# Shaping a nanobody against a Pseudomonas zinc-finger protein

The target is a transcription factor zinc-finger domain-containing protein from Pseudomonas.

Target sequence, possibly one domain of the protein: MACLICGATAIELLSAGHFVEMDCPECGYYGIPKELVDEISIREQKLHVERTRAYLAMRAENKQSPWITPVDINIHQLFVITPV

Starting nanobody, numbered sequentially along the chain: EVQLVESGGGLVQPGGSLRLSCAASGFTFSNYMMGWFRQAPGQEREFVALILPGNDYTDYEDSAKGRFTISRDNAKNTVYLQMNSLKPEDTGVYFCAADSSGRTGVDAWDYWGQGTQVTVSS

The predicted pose of the binder on its target:
Amino acid sequence: MACLICGATAIELLSAGHFVEMDCPECGYYGIPKELVDEISIREQKLHVERTRAYLAMRAENKQSPWITPVDINIHQLFVITPV
Amino acid sequence: EVQLVESGGGLVQPGGSLRLSCAASGFTFSNYMMGWFRQAPGQEREFVALILPGNDYTDYEDSAKGRFTISRDNAKNTVYLQMNSLKPEDTGVYFCAADSSGRTGVDAWDYWGQGTQVTVSS
């Protein structure tokens, strides 16, 4: 499976709910809601590699689940921003 | 050392409501993902709802969406499941679970409560 952040080969883990859970050798473990994955694909959005890795590292430092939700994307500006 | 103690189960008619509580101790509650699973006789334990630490993002199994609400109170180390519009299919033993890794697969959860029985019958 391709990592949703950096595109490297990663392992998808079992999920109980409506999440994609990935273990990426470059980005580490993370979860992301399936609805958000679908929206990212449909709208051709991209997660910013270095900002997203920094966000996940911050969550791990704080001993919090390393998940990427719509609120987190907005707060931490995790999408690549293309100037108009 | 770690304890998860469920309460609030009971017998209720279809269309009724119950509020489950799960009191936690022995770990830093605010850092843990909390969840509810249920198990009917002869069935595997099934995901019902979860709530993430920090941002309180929630997810529900399909049949619970719109009827059940998971919430948490970090000051009381307690997670709740408000169950409305109950159906006979909701009958089962409801388990509280806690996990620090963020993995949600049933085998990944660190701690489990003893369960509380919910019976929905006319």

All structures and outcomes here are computed rather than measured, with each effect drawn from a comparison of predicted interfaces.

## CDR2 near the target's R59, S65 and W67

The first variant changes the binder's L to F at position 52 and G to K at position 54. L52 rests against the target's W67, while G54 has no steady partner. What does the pair do to affinity? It lowers the predicted affinity, so the starting design remains the parent, the design on which the next variant is built. The variant cannot be placed confidently on the target, and neither substitution can be blamed from this result alone.

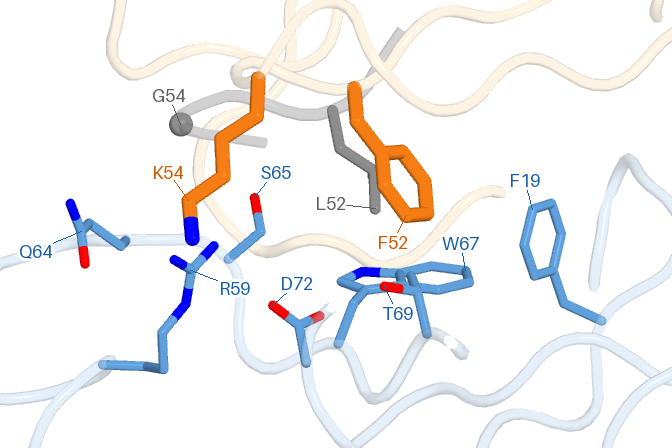
L to F at position 52 and G to K at position 54, with old side chains gray, new ones orange, and target residues, including S65 and W67, blue. Throughout, dashed lines are the polar contacts of just the one model drawn; a bond that most other predictions lack is treated as absent in the text.

Now take L to F at position 52 alone, again replacing the leucine that meets the target's W67. Does it help, hurt or make no difference? It hurts predicted binding, and the parent stays. Again no reliable pose emerges. The phenylalanine is enough to do harm, perhaps because its rigid ring fits poorly where leucine sits.

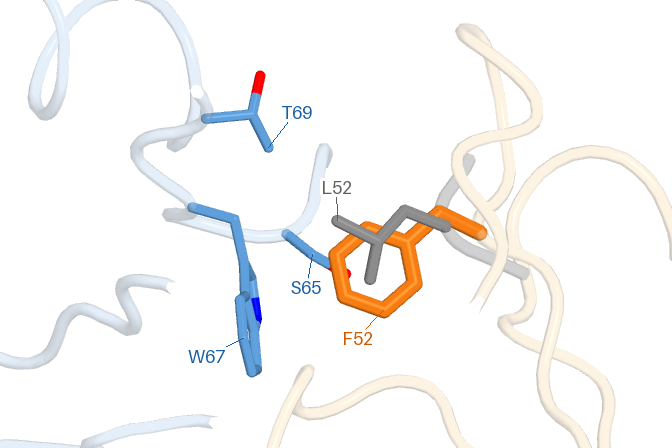
L to F at position 52, with the target's S65, W67 and T69.

Next door, the binder's P53 lies against the target's S65. With P to S at position 53, does the binder hold on as well as before? Yes, it is predicted to hold on even better, and this variant becomes the parent. The backbone of S53 hydrogen-bonds to the target's R59, and its side chain to the backbone of the target's S65. The gain probably comes from giving these polar groups partners.

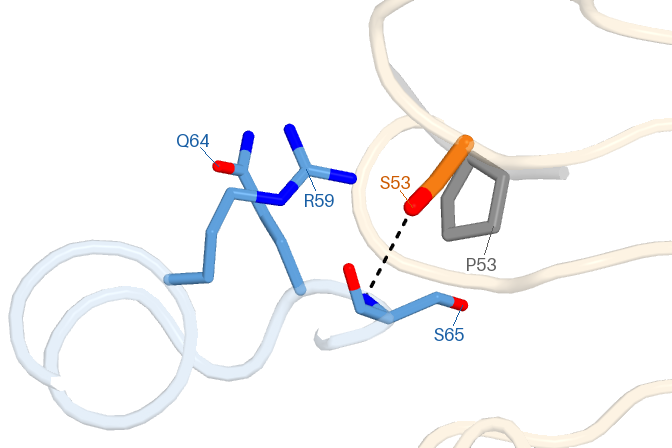
P to S at position 53, with the target's R59, Q64 and S65.

Does replacing that hydrogen-bonding serine, with S to D at position 53, make the association less stable? No, the modelled association becomes more stable, and D53 is carried forward. Aspartate forms a salt bridge with the target's R59 and hydrogen-bonds to both the backbone and side chain of its S65. Elsewhere, the binder's M33 and N55 gain contact with the target's W67 and V71, respectively, while the binder's G102 loses backbone hydrogen bonds to the target's Y29 and W67. Pairing a negative charge with the arginine is the likeliest benefit.

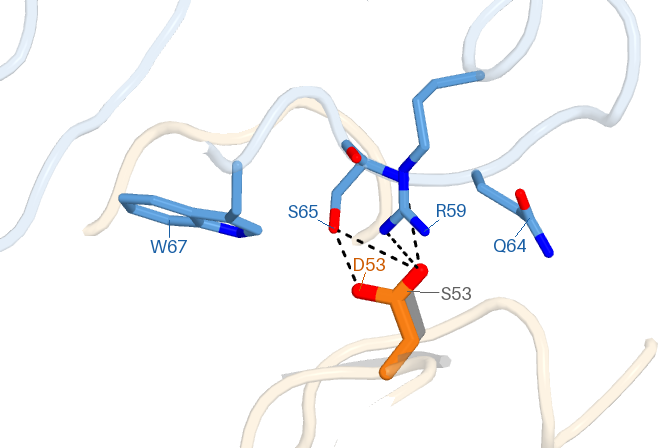
S to D at position 53, with the target's R59, S65 and W67.

## Side chains facing the target's L13, L14 and F19

In CDR3, the binder's R103 leans on the target's L13. Plainly put, does R to Y at position 103 help or harm? It harms predicted binding, so arginine stays. The tyrosine touches the target's L13 and Y29, and the binder's G102 regains its bond to Y29, but the binder's N55 leaves the target's V71. These mixed changes do not clearly explain the loss.

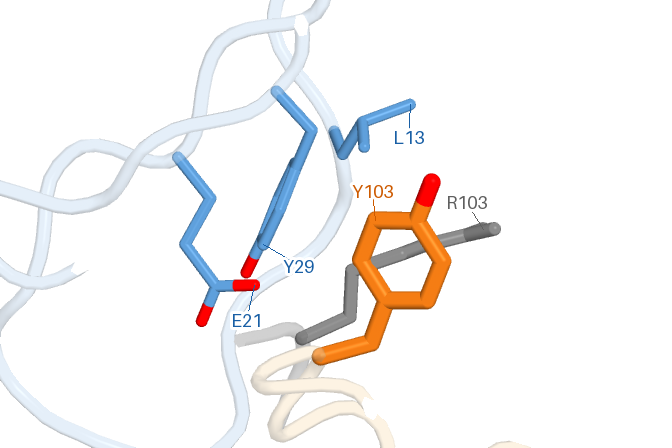
R to Y at position 103, with the target's L13, E21 and Y29.

The binder's L50, in CDR2, sits against the target's F19. Suppose a colleague expects L to Y at position 50 to weaken binding. Would you agree? The prediction sides with the colleague, and the parent is kept. Y50 still meets F19, and some contacts appear elsewhere, but the binder's T104 loses its hydrogen bond to the target's S15. The larger ring may shift the fit of neighbouring residues.

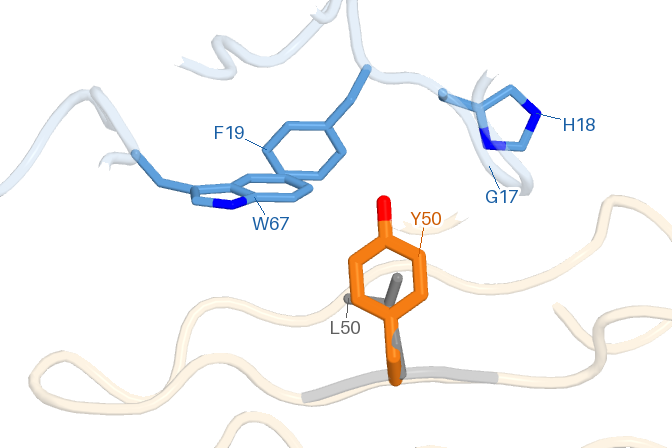
L to Y at position 50, with the target's H18, F19 and W67.

G105, in the binder's CDR3, only grazes the target's L14 and A16. What does G to R at position 105 do to affinity? It raises the computed affinity, and R105 joins the parent. The arginine settles against L14 with no salt bridge seen, which suggests that its long hydrocarbon stem supplies packing that glycine cannot.

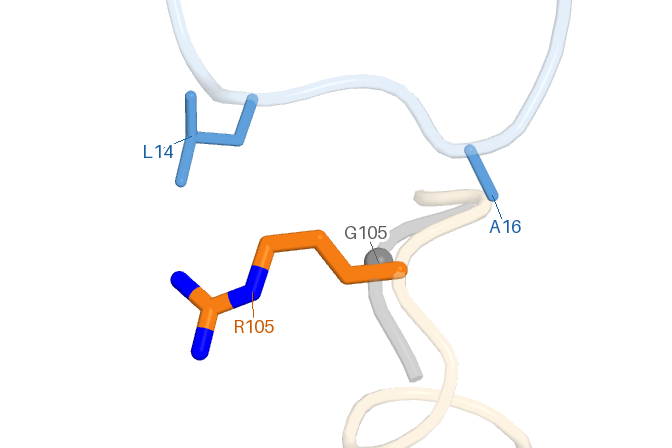
G to R at position 105, with the target's L14 and A16.

## Polar contacts along the target's S15 to Y29

The binder's T104 hydrogen-bonds to the target's S15, E21 and A16 backbone, and nestles against its E21 and W67. How would you rate T to H at position 104: helpful, harmful or neutral? It is predicted to be very harmful and is dropped. Histidine merely brushes E21, the threonine's hydrogen bonds vanish, and contacts with the target's S65 and V71 are lost elsewhere. The ring is probably too large to place its polar atoms where the hydroxyl sits.

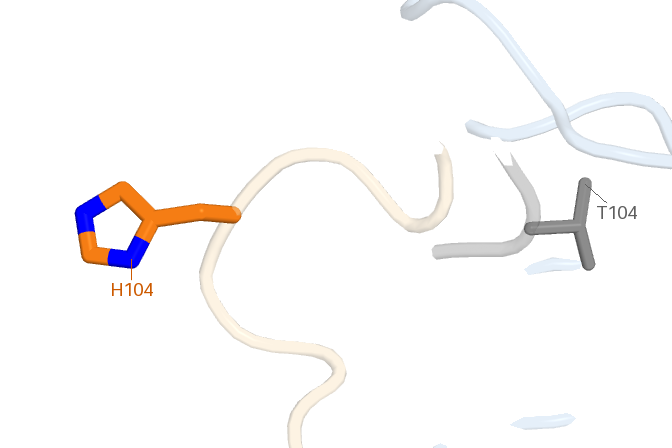
T to H at position 104, with the parent binder laid onto the variant's pose.

The binder's M33, in CDR1, touches the target's W67. Its D59, in CDR2, hydrogen-bonds to the backbone and side chain of the target's H18 and lies against H18 and F19. With M to S at position 33 and D to V at position 59, does the binder hold on as well? No, its predicted hold is far weaker, and neither substitution is kept. There is no trustworthy pose to inspect. Valine cannot make aspartate's side-chain hydrogen bonds and serine lacks methionine's reach, so either or both could be responsible.

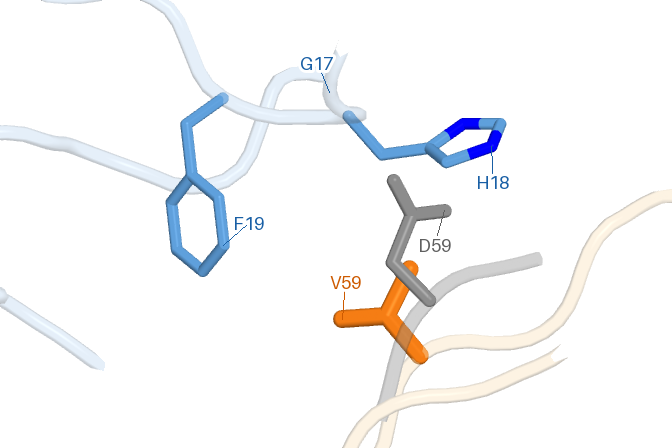
D to V at position 59, with the target's G17, H18 and F19.

In the current parent, the backbone of CDR3's G102 hydrogen-bonds to the target's Y29. Does G to L at position 102 make the association less stable? Yes, the modelled association is much less stable, so glycine stays. Leucine contacts the target's Y29, Y30 and P66, but the backbone bond disappears, as does one from the binder's S100 to the target's S65. Making room for a side chain may disturb the loop.

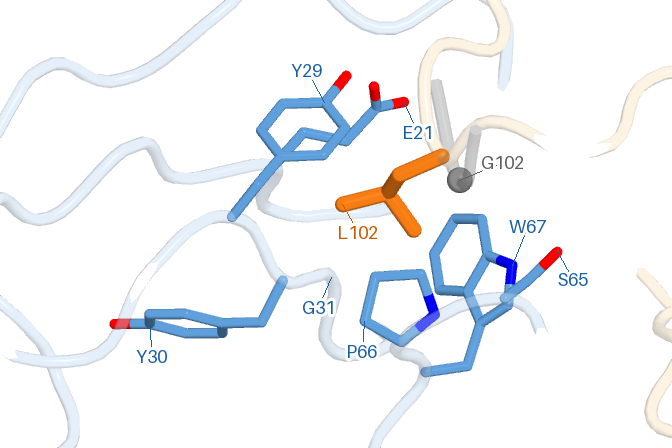
G to L at position 102, with the target's Y29, Y30 and P66.

## Where CDR2 and CDR3 meet the target

The binder's N55 hydrogen-bonds to the target's T69 and D72 and touches its V71. Does N to T at position 55 help or harm? Neither, really: predicted binding is about the same, and the parent keeps asparagine. Threonine retains only the contact with V71. Those hydrogen bonds may add little, as often happens when water can satisfy the same groups.

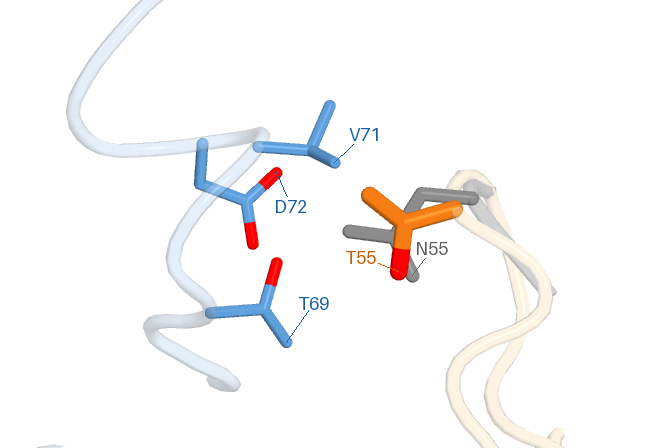
N to T at position 55, with the target's T69, V71 and D72.

Return to the binder's T104, which bonds to the target's S15, A16 and E21 and presses against its E21 and W67. Your colleague thinks T to S at position 104 gives a poorer binder. Is that so? Yes, computed binding is weaker, and threonine remains. Serine preserves the hydrogen bonds but loses the packing against E21 and W67. Threonine's extra methyl group therefore appears to matter alongside its hydroxyl.

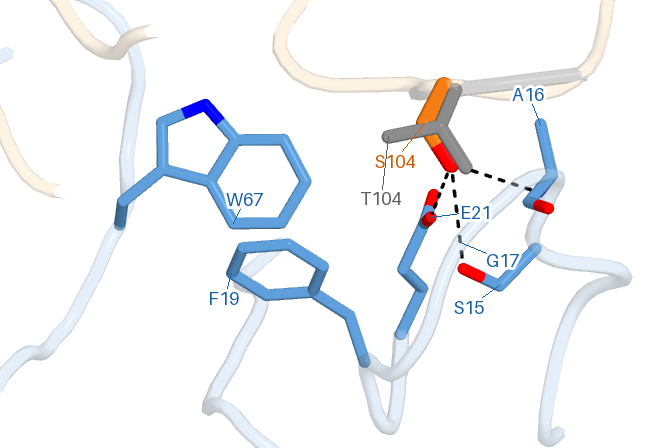
T to S at position 104, with the target's S15, A16, E21 and W67.

Another variant replaces the binder glycine whose backbone bonds to the target's Y29. What does G to Y at position 102 do to affinity? It lowers the predicted affinity sharply, leaving the parent unchanged. Y102 makes backbone hydrogen bonds to the target's Y29 and W67 and lies along its Q64, S65 and P66. However, the binder's M33 parts from the target's W67, and its N55 from the target's T69 and V71. Since leucine also fares badly, bulk here probably disrupts the wider fit even when the local bond survives.

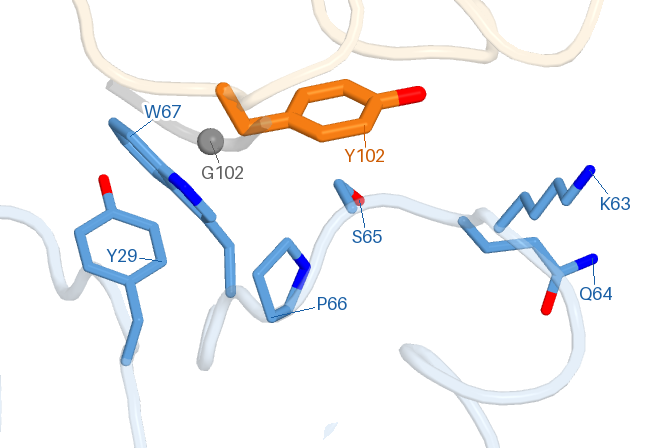
G to Y at position 102, with the target's Y29, Q64, S65 and P66.

With R105 now in the parent, the binder's R103 touches the target's L13 and Y29. In this setting, does R to Y at position 103 help, hurt or leave things level? It again hurts predicted binding and is set aside. Tyrosine keeps the same partners, while the binder's M33 and N55 lose their respective packing with the target's W67 and V71. The V71 contact goes in both tyrosine variants, hinting at an indirect effect, though the local contacts offer no explanation.

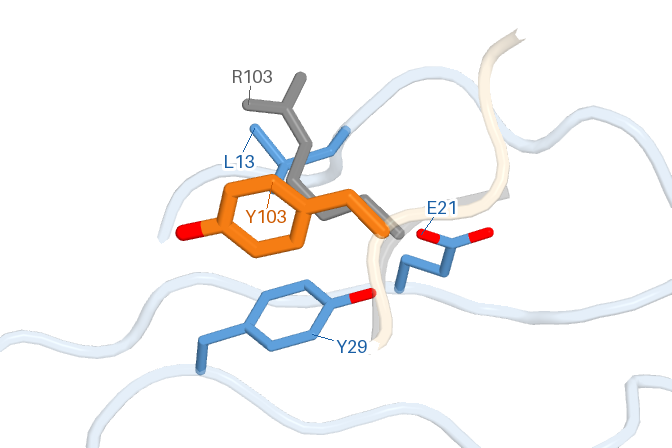
R to Y at position 103, with the target's L13, E21 and Y29.

The binder's D53 forms a salt bridge with the target's R59 and hydrogen-bonds to its S65. After D to Q at position 53, does the binder hold on as well? No, it is expected to hold on far less well, and aspartate stays. Glutamine keeps the bonds to S65 and rests against the target's Q64 and S65, but the salt bridge is gone, along with contacts made by the binder's N55 and S100. Aspartate outperforms both serine and glutamine, pointing to its charge, although glutamine's length may also matter.

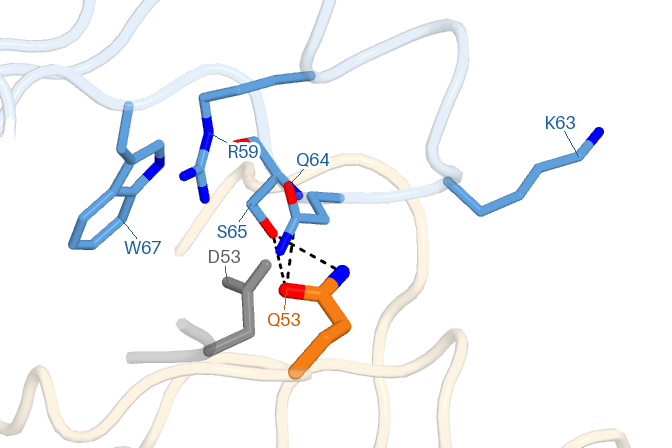
D to Q at position 53, with the target's R59, Q64 and S65.

The binder's L50 contacts the target's F19, while S101 in CDR3 only skims the target's Y29, S65 and P66. Do L to I at position 50 and S to R at position 101 together make the association less stable? No, it is predicted to become more stable, and both are kept. I50 still meets F19, R101 skims the same residues as serine, and the binder's L52 now reaches F19 too. Packing around F19 may improve, but that L52 contact also appears in poorer variants, and neither substitution can be credited alone.

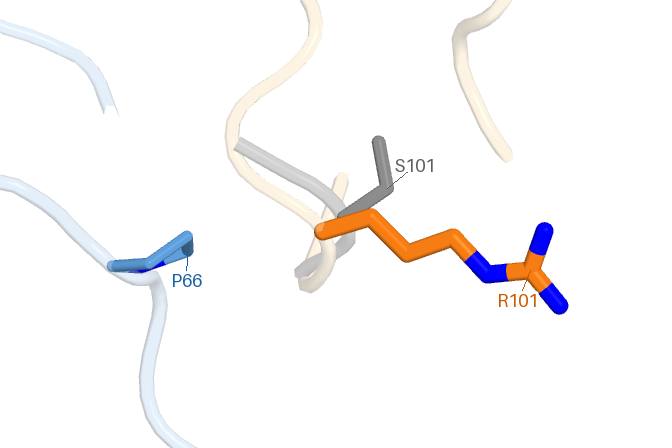
S to R at position 101, with the target's P66.

## The interface as a whole

This last variant is the best overall, with far better predicted binding than the start and a confidently modelled interface. It carries L to I at position 50, P to D at position 53, S to R at position 101 and G to R at position 105.

Final sequence: EVQLVESGGGLVQPGGSLRLSCAASGFTFSNYMMGWFRQAPGQEREFVAIILDGNDYTDYEDSAKGRFTISRDNAKNTVYLQMNSLKPEDTGVYFCAADSRGRTRVDAWDYWGQGTQVTVSS

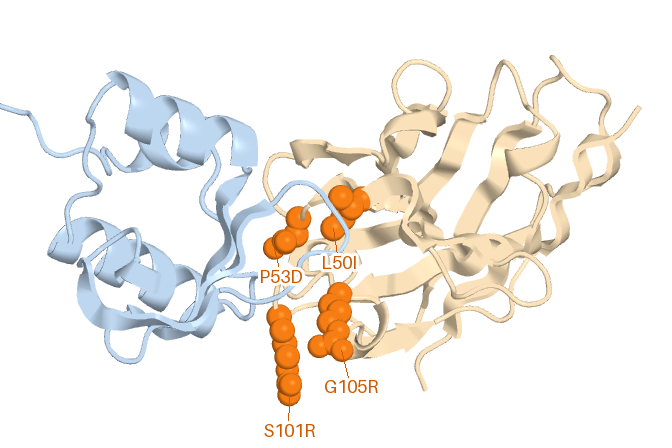
The final complex, with the target pale blue, the binder pale orange and the side chains that differ from the start as orange spheres.

The predictions favor a binder with aspartate at position 53, facing the target's R59 and S65, and threonine at position 104, combining hydrogen bonds to the target's S15, A16 and E21 with close packing. They also favor glycine at 102, arginine over tyrosine at 103, and arginine at 105 to reach the target's L14.

Around the target's F19 and W67, they prefer medium-sized aliphatic side chains at binder positions 50 and 52, with I50 supported only in company with R101. The binder's M33 and D59 are worth keeping, though they are tested only together. Its F47, Y57, Y60 and D62 also line the interface but are never varied, while position 55 accepts asparagine or threonine.

The substitutions to avoid, by these predictions, are aromatic rings at binder positions 50 and 52, bulk at 102, loss of the negative charge at 53, and either histidine or serine at 104. New contacts seem to pay only when the surrounding fit can accommodate them.